# Antibody substitutions at a loop of a Bacilli glutaredoxin

A glutamate just past the end of a helix marked the site on the target, a glutaredoxin from Bacilli. It offered an antibody Fv both a charged side chain and accessible backbone. Every statement here about structures and binding derives from computer prediction, not measurement.

Target sequence: MENNILYYSDVCPDTKSFLNELNRLEVRFKSVNITESISNLKEFLAVRDNEAVFNDKKETNQVGIPVLVTEDKEYLFDGEQLRNKFDN

Starting Fv: VH: QVHLQQSGAELLRPGTSVKMSCKASGYTSTIRALGWTKQRPGHGLEWIGDIHTNSGITNYNEKFKGKATLTADKSSSTAYMQFSSLTSEDSAIYYCARLPFPYSDEDAKSYWGQGTSVTVSS VL: DIILTQDELSNPVTSGESVSISCRSSKSLLLPGVGNMLNWFLQRPGQSPQLLIYLASKRYSGVSDRFSGSGSGTDFTLEISRVKAEDVGVYYCQQDLETSITFGGGTKLEIK

Backbone model:
Amino acid sequence: MENNILYYSDVCPDTKSFLNELNRLEVRFKSVNITESISNLKEFLAVRDNEAVFNDKKETNQVGIPVLVTEDKEYLFDGEQLRNKFDN
Amino acid sequence: QVHLQQSGAELLRPGTSVKMSCKASGYTSTIRALGWTKQRPGHGLEWIGDIHTNSGITNYNEKFKGKATLTADKSSSTAYMQFSSLTSEDSAIYYCARLPFPYSDEDAKSYWGQGTSVTVSS
Amino acid sequence: DIILTQDELSNPVTSGESVSISCRSSKSLLLPGVGNMLNWFLQRPGQSPQLLIYLASKRYSGVSDRFSGSGSGTDFTLEISRVKAEDVGVYYCQQDLETSITFGGGTKLEIK
Repeated sequence: MENNILYYSDVCPDTKSFLNELNRLEVRFKSVNITESISNLKEFLAVRDNEAVFNDKKETNQVGIPVLVTEDKEYLFDGEQLRNKFDN
Repeated sequence: QVHLQQSGAELLRPGTSVKMSCKASGYTSTIRALGWTKQRPGHGLEWIGDIHTNSGITNYNEKFKGKATLTADKSSSTAYMQFSSLTSEDSAIYYCARLPFPYSDEDAKSYWGQGTSVTVSS
Repeated sequence: DIILTQDELSNPVTSGESVSISCRSSKSLLLPGVGNMLNWFLQRPGQSPQLLIYLASKRYSGVSDRFSGSGSGTDFTLEISRVKAEDVGVYYCQQDLETSITFGGGTKLEIK
């Protein structure tokens, strides 16, 4: 993976705060809006269903977005995780 | 006043490499992302790549992969770009810049260095 | 890669007149939930580029209200009213919808 990838939906309530933190941290990413197309949803599900880090999300019936997947394959789900990666 | 200060002009031989620098100063918080552009005489701007200085994460224009190497030293607030295997096509002005991050209205700041002129003589 | 196409101005502009500069994108630049990911820069002769407009239509801090941006999706316009000598230079559009950032080819503004 050559880029940071944000999997998100513009209708998810956590999206705005997540984007604000990415902006403050000056993080560039390719965006994939999973509610915009079936193709985008399938791209996300290929990640979600094959990575153990999503097991807790699946067990609690959460979609698992927003999530930033870094180019070095870290999975960042909230502002604290973003700050730990980019603010230190 | 935020300032991006670039290293001085370079005159180089074909087949050599060059490493140029961009130092951020006057900023009350650390600039985290710095990018690089190429501008040949009579041509427009071409994005090369960027580096996030805190994480070391880089993004490259595919055209410049293997050609450009971006590094940073966050303790000195300095980014570096190294070009390898120089040819006459690499003769250009190279700018470092912080391009806007407009995912929020609050922080669309943009800063550009003065440019580094690179001349590759045959 | 997203290709940005800018047309040339056919003639130098008379000082005090208005001019429109176009930018067309090969792909929609709309990011749902954010806006149109297009910026406008001016590069005056011998200077570094400077930001004028971000998110297609928002003026950067300190930029004169003579500059306005408009458009959505694939078609964008920079309007410069009451053109002055200080506006001479090359105008570039730039997209940051994707991490592979691209610039338009530039539109040169000259005053006769």

Numbering runs sequentially along each chain. H: and L: mark the antibody's heavy and light chains, and unprefixed residues belong to the target.

Initially, CDR-H1 and CDR-H3 met that glutamate, Glu26, while H:Asp50 formed a salt bridge with Arg28. CDR-H2 covered Phe86, and CDR-L1 reached Tyr8. Each trial was built on and compared with the template, the best design at that point.

## Trial 1

Serine was put in place of H:Phe101 and asparagine in place of L:Thr99. The phenylalanine, in CDR-H3, had lain across Glu26, Val27 and Arg28, its backbone hydrogen-bonded to Asn23. The threonine, in CDR-L3, had bonded to Asn3 and touched Arg28 and Phe29.

The modelled interface deteriorated sharply, and no reliable pose emerged. Losing the ring's broad surface may have mattered, although neither substitution was isolated.

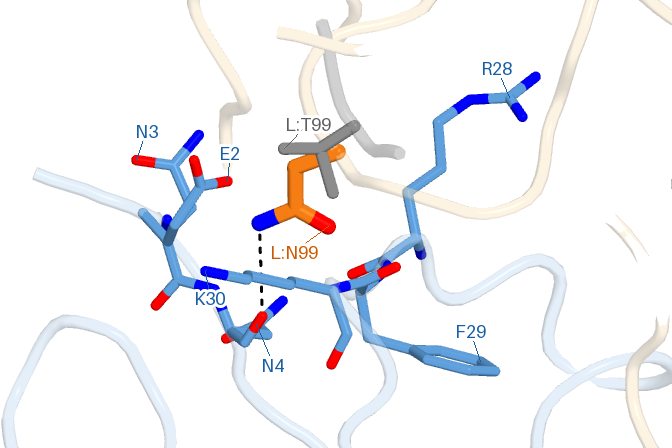
Asparagine in place of L:Thr99 near Asn3, Arg28 and Phe29, with the old side chain gray, the new one orange and target residues blue. Here and below, any dashes link polar atoms that lie close in one sampled model; only those that persist from model to model count as bonds in the text.

## Trial 2

This trial combined proline in place of H:Ile57, tyrosine in place of H:Arg98 and leucine in place of H:Phe101. The isoleucine had contacted Glu71 and Phe86, the arginine had formed a salt bridge with Glu26, and the phenylalanine had covered the Glu26 loop.

A large predicted loss followed, with the antibody's placement uncertain. Lost charge, lost aromatic surface and a proline-constrained CDR-H2 were all possible causes.

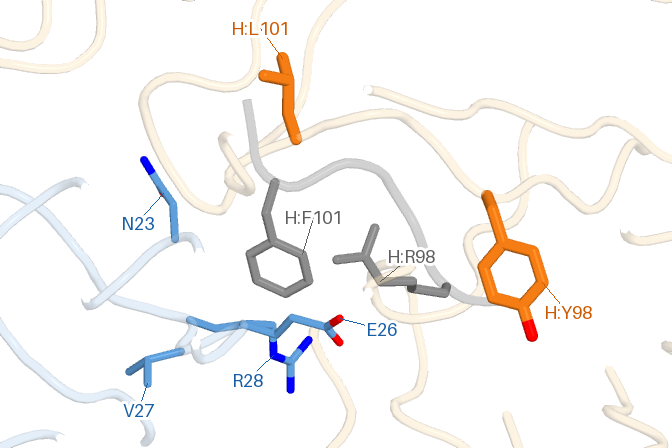
Leucine in place of H:Phe101 and tyrosine in place of H:Arg98, beside Asn23, Glu26 and Arg28.

## Trial 3

The variant carried leucine in place of H:Ile31, methionine in place of H:His52 and histidine in place of H:Asp107. H:His52 had hydrogen-bonded to the Leu25 backbone and rested against Phe86. H:Ile31 had only grazed Glu26, as H:Asp107 had Asn23.

The modelled interface deteriorated greatly and could not be positioned with confidence. Methionine cannot reproduce histidine's hydrogen bond, which may have contributed.

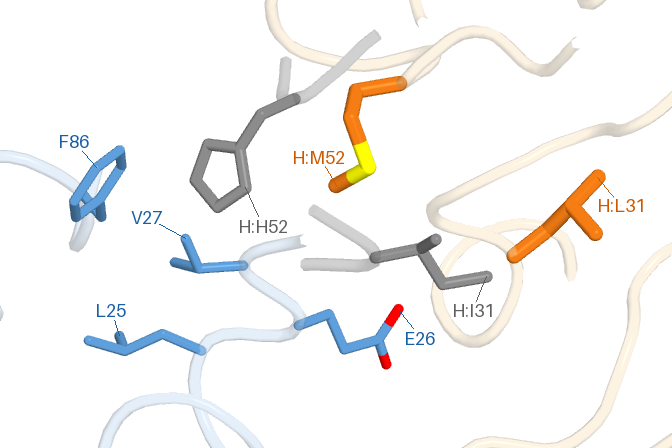
Methionine in place of H:His52 and leucine in place of H:Ile31, near Leu25, Glu26 and Phe86.

## Trial 4

Aspartate was introduced in place of H:Leu99, a CDR-H3 residue in marginal contact with Arg28.

The predicted loss was large, leaving no dependable pose. So slight a contact did not explain it; the leucine may have supported its own loop in a setting unsuited to a charge.

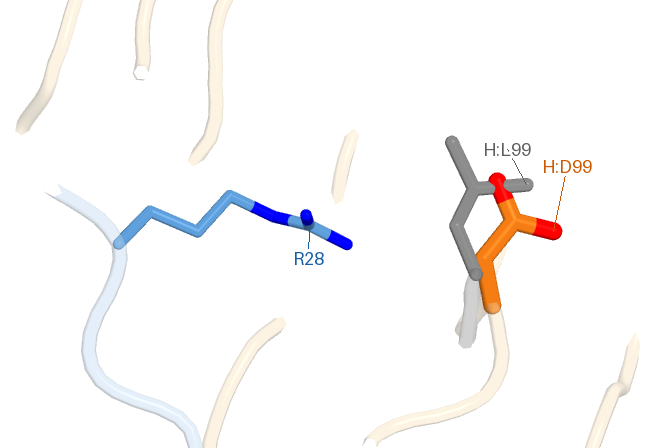
Aspartate in place of H:Leu99, near Arg28.

## Trial 5

Glutamate went in place of H:Ile57, which had leaned on Glu71 and Phe86 from CDR-H2.

The modelled interface improved, and this variant became the template. H:Glu57 retained contact with Phe86 and added a hydrogen bond to Asn4. That bond, impossible for an isoleucine side chain, apparently outweighed the like charge of nearby Asp72.

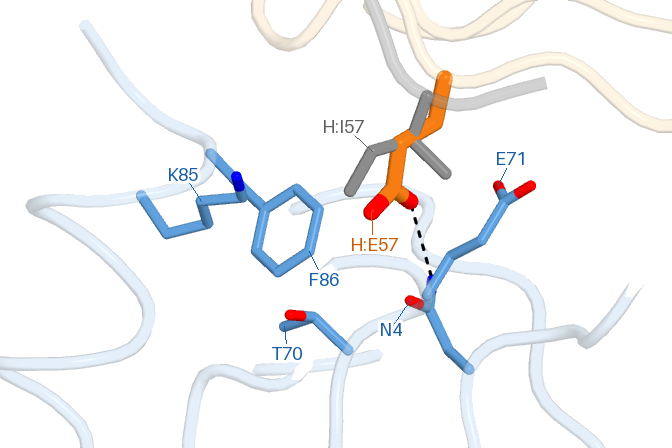
Glutamate in place of H:Ile57, with Asn4, Glu71 and Phe86.

## Trial 6

Glutamine was tested in place of H:Arg32 in CDR-H1. The arginine had formed a salt bridge with Asp87, lain along Leu25 and Glu26, and bonded to the Arg24 backbone despite that residue's like charge. Its own backbone had bonded to Glu26.

The result was a large predicted loss, without a trustworthy pose. Glutamine is shorter and neutral, suggesting that this position needed a positive charge able to reach Asp87.

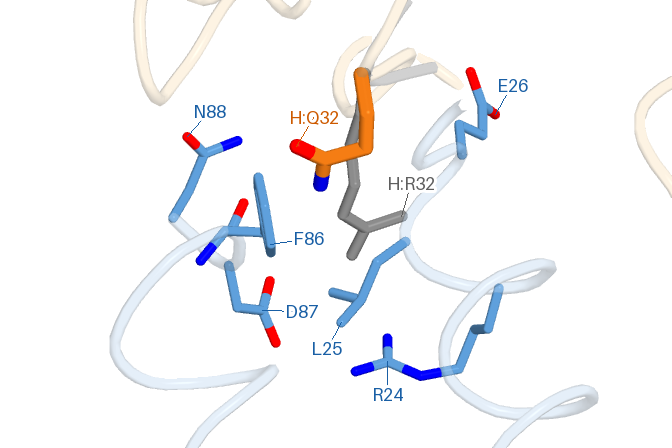
Glutamine in place of H:Arg32, near Arg24, Glu26 and Asp87.

## Trial 7

Lysine in place of H:Arg32 accompanied phenylalanine in place of L:Leu31 and valine in place of L:Thr99. The arginine had paired with Asp87, the leucine had touched Tyr8, and the threonine had bonded to Asn3 while contacting Arg28 and Phe29.

The combination gave a predicted gain, and all three were carried forward. H:Lys32 kept the salt bridge and the backbone bond to Glu26 but not the bond to Arg24. L:Phe31 spread across Tyr8, Phe29 and Ser31, while L:Val99 stayed against Phe29 and gave up the Asn3 bond. H:Ser104 gained a hydrogen bond to Asn20. Wider nonpolar coverage with the charge preserved plausibly helped, but individual contributions were unresolved.

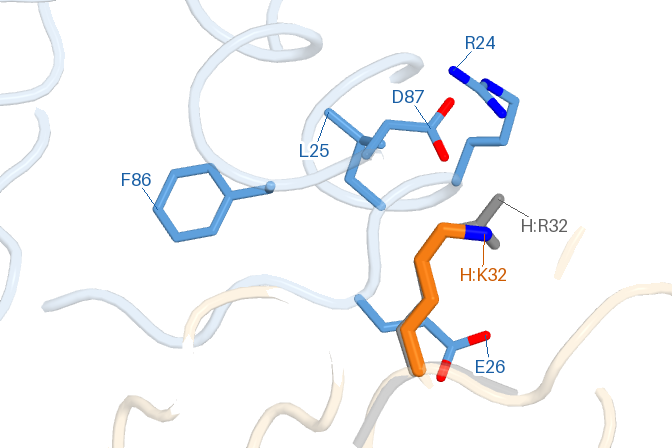
Lysine in place of H:Arg32, near Arg24, Glu26 and Asp87.

## Trial 8

The substitutions were phenylalanine in place of H:Ile31, leucine in place of H:Phe101 and lysine in place of H:Ser104. These residues had, respectively, brushed Glu26, covered Asn23 and the Glu26 loop, and hydrogen-bonded to Asn20.

The modelled interface deteriorated severely, and docking became uncertain. Leucine lacks the ring's flat face, and lysine may have been too long for serine's place against the helix.

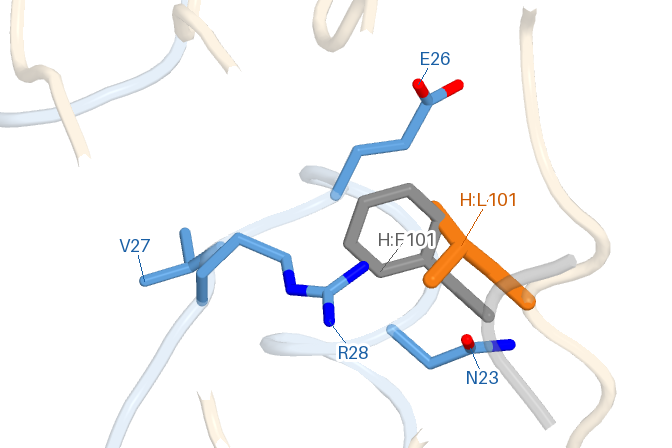
Leucine in place of H:Phe101, beside Asn23, Glu26, Val27 and Arg28.

## Trial 9

Valine in place of H:Lys32 was paired with phenylalanine in place of H:Tyr103. The lysine had bridged to Asp87. The tyrosine had contacted Asn23 and Phe29, with a backbone bond to Asn23.

A large predicted loss resulted, and the pose was unreliable. Removing the charge, as in trial 6, was a likely cause, although the missing tyrosine hydroxyl could also have mattered.

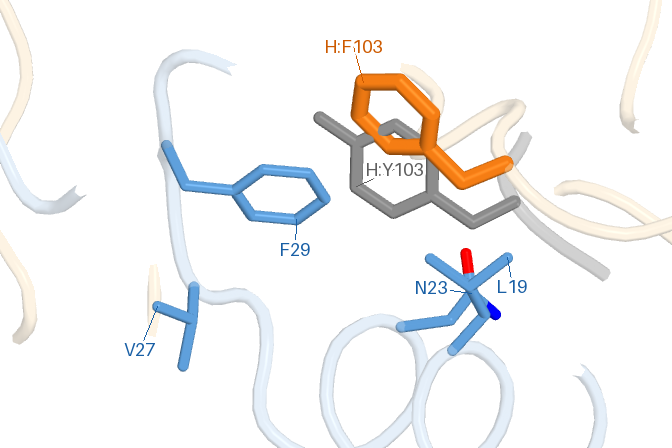
Phenylalanine in place of H:Tyr103 near Asn23 and Phe29, with the variant superimposed on the template's pose.

## Trial 10

Arginine was put in place of H:Glu57, which had bonded to Asn4 and touched Phe86 while lying close to the similarly charged Glu71.

The modelled interface deteriorated substantially. H:Arg57 still touched Phe86, but neither bonded to Asn4 nor paired with Glu71. The pose shifted, and H:Lys32 and H:Ala33 lost their backbone bonds to Glu26. New contacts elsewhere, including H:Asn59 with Arg28, did not compensate. Arginine's bulk may have displaced the antibody despite its seemingly complementary charge.

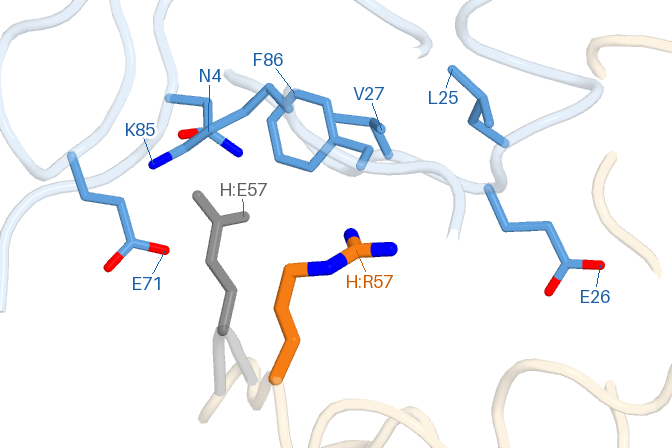
Arginine in place of H:Glu57, with Asn4, Glu26, Glu71 and Phe86.

## Trial 11

This variant had asparagine in place of H:Lys32, phenylalanine in place of H:Leu99 and tryptophan in place of H:Phe101. The old residues had, in order, paired with Asp87, skimmed Arg28 and covered the Glu26 loop.

No credible pose was found, and the predicted loss was large. The Asp87 partner was again missing, and the larger side chains may have crowded CDR-H3.

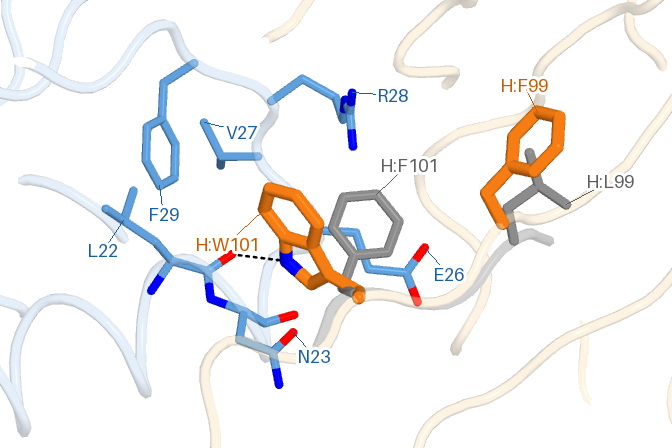
Tryptophan in place of H:Phe101 and phenylalanine in place of H:Leu99, near Asn23, Glu26 and Arg28.

## Trial 12

Tyrosine in place of H:Phe101 came with phenylalanine in place of H:Asp107 and arginine in place of L:Gly33. H:Phe101 had covered the Glu26 loop, the aspartate had lacked a consistent target contact, and the glycine had just reached Asp10.

The modelled interface deteriorated heavily, leaving its geometry uncertain. An added hydroxyl may have fitted poorly, or the other substitutions may have reshaped their loops.

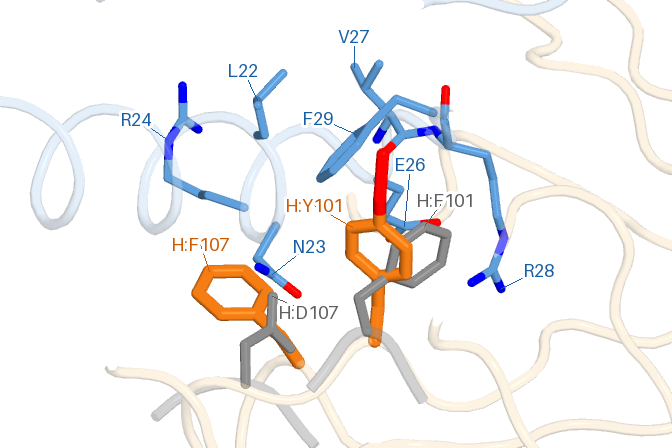
Tyrosine in place of H:Phe101 and phenylalanine in place of H:Asp107, near Asn23, Glu26 and Arg28.

## Trial 13

Arginine was introduced in place of H:Ile31, which had grazed Glu26, and asparagine in place of H:Asp107, which had no persistent target partner.

The pair produced a large predicted loss and no reliable placement. Direct contacts offered no explanation, so either residue may have helped shape the antibody's loops.

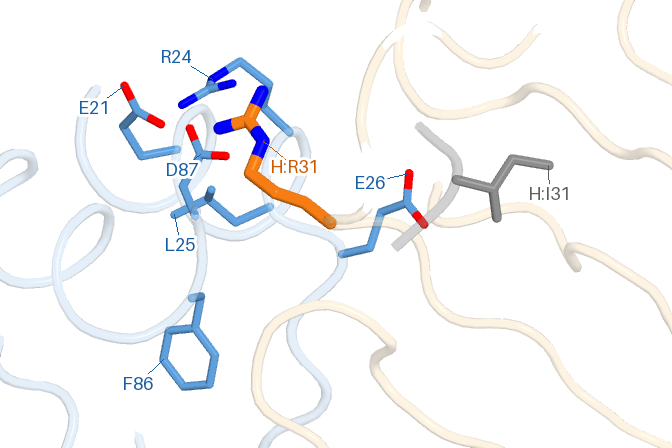
Arginine in place of H:Ile31 near Arg24, Glu26 and Asp87, with the variant superimposed on the template's pose.

## Trial 14

Glutamine was placed at two positions, in place of H:Phe101 and of L:Pro32. The phenylalanine had contacted Asn23, Glu26, Val27 and Arg28. The proline, in CDR-L1, had touched Asp10 and made a backbone bond to Tyr8.

The modelled interface deteriorated markedly. H:Gln101 touched only Arg28 and lost the backbone bond to Asn23, and H:Ser104 no longer rested against Asn20. L:Gln32 preserved the proline's contacts and added a bond to Asn33, while the L:Glu98 backbone bonded to Arg28. The lost contacts pointed to CDR-H3, without proving it responsible.

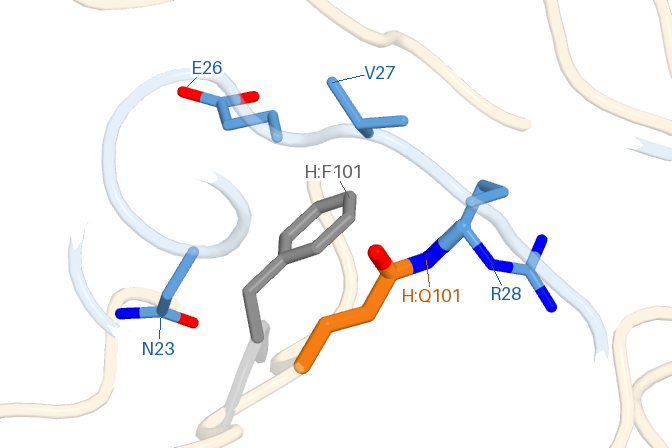
Glutamine in place of H:Phe101, beside Asn23, Glu26, Val27 and Arg28.

## Trial 15

Serine in place of H:Glu57 was combined with asparagine in place of H:Arg98. The glutamate had engaged Asn4 and Phe86, and the arginine had formed a salt bridge with Glu26.

The modelled interface was essentially unchanged, and the template was retained. H:Ser57 hydrogen-bonded to Glu71 instead, and H:Asn98 to Glu26, while H:Lys109 supplied a replacement salt bridge to Glu26. L:Phe31 reached Leu19, but L:Pro32 lost its bond to Tyr8. These exchanges appeared to balance.

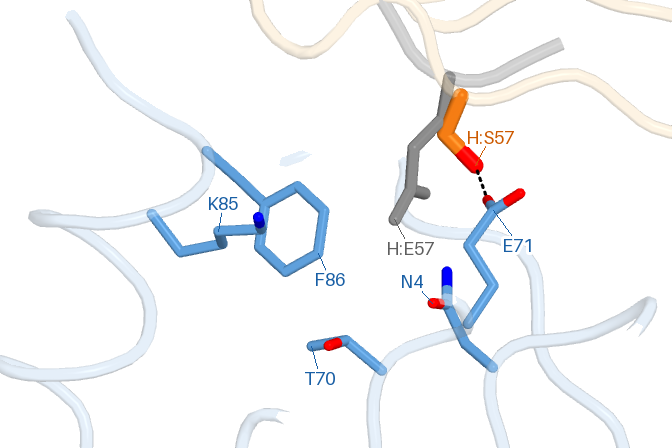
Serine in place of H:Glu57, with Asn4, Glu71 and Phe86.

## Trial 16

Asparagine was tested in place of L:Val34, a CDR-L1 residue lightly touching Leu19.

A large predicted loss followed. L:Asn34 found no stable target partner, and although L:Phe31 reached Leu19, H:Ser104 lost its bond and contact with Asn20. The nonpolar valine may have helped seat the neighboring loops against this helix.

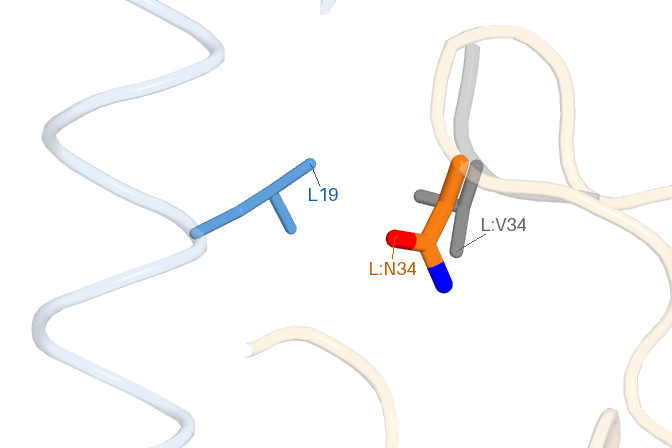
Asparagine in place of L:Val34, near Leu19.

## Trial 17

Histidine in place of H:Asn54 was paired with valine in place of L:Pro32. The asparagine, in CDR-H2, had touched Phe86 and bonded to its backbone. The proline had contacted Asp10 and bonded through its backbone to Tyr8.

The modelled interface improved, and both substitutions were kept. H:His54 exchanged the Phe86 interactions for contact with Asp87, against which H:Lys32 now also rested. L:Val32 maintained the proline's contacts. A closer fit around Asp87 may explain the gain, although the substitutions were not separated.

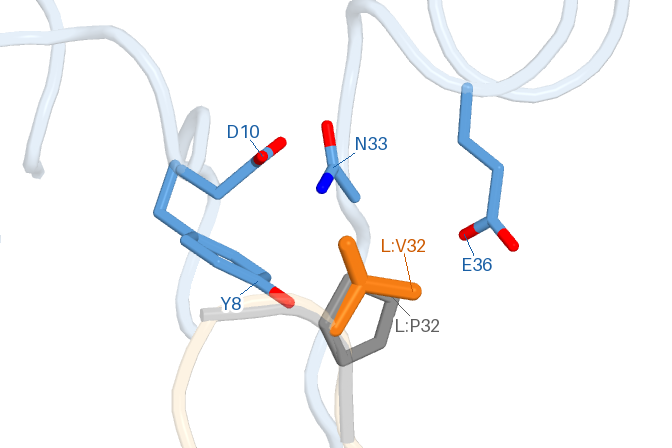
Valine in place of L:Pro32, near Tyr8 and Asp10.

## The resulting design

The trial 17 variant was the best overall, with a confidently modelled interface and a large predicted gain over the start. It carried H:Lys32, H:His54, H:Glu57, L:Phe31, L:Val32 and L:Val99, and its H:Asp105 formed a salt bridge with Lys16.

Final Fv: VH: QVHLQQSGAELLRPGTSVKMSCKASGYTSTIKALGWTKQRPGHGLEWIGDIHTHSGETNYNEKFKGKATLTADKSSSTAYMQFSSLTSEDSAIYYCARLPFPYSDEDAKSYWGQGTSVTVSS VL: DIILTQDELSNPVTSGESVSISCRSSKSLLFVGVGNMLNWFLQRPGQSPQLLIYLASKRYSGVSDRFSGSGSGTDFTLEISRVKAEDVGVYYCQQDLEVSITFGGGTKLEIK

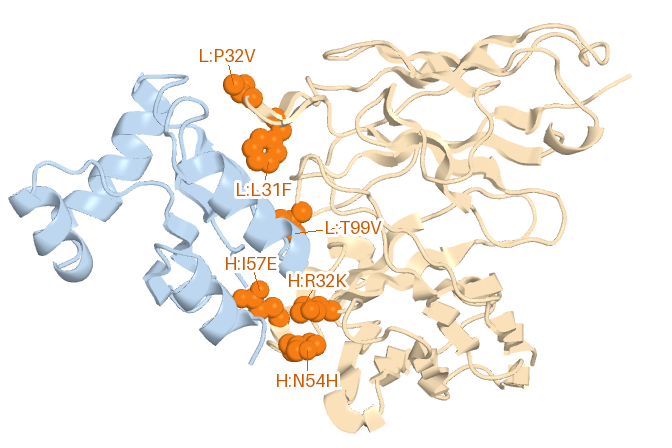
The whole final complex, with the target pale blue, the antibody pale orange and side chains differing from the start as orange spheres.

## What the predictions favored

The predictions favored backbone bonds from H:Lys32 and H:Ala33 to Glu26, supported by a polar or positive partner for its carboxylate. At H:32 they favored a long, positive side chain reaching Asp87, and at H:57 a hydrogen-bonding one, glutamate or possibly serine. H:Asp50 paired with Arg28 and H:His52 bonded to the Leu25 backbone in both the starting and final models.

Phenylalanine appeared preferred at H:101 to cover the Glu26 loop, though it was never replaced alone. H:Tyr103 and H:Ser104 met the helix at Asn23 and Asn20. Nonpolar L:Phe31 and L:Val99 appeared to suit the surface around Tyr8 and Phe29, and histidine at H:54 the area beside Asp87, on evidence from combined substitutions.

The predictions disfavored a neutral residue at H:32, arginine at H:57, aspartate at H:99 and asparagine at L:34. They also argued for caution with H:Ile31 and H:Asp107, since sparse target contact did not mean that a residue could be freely replaced.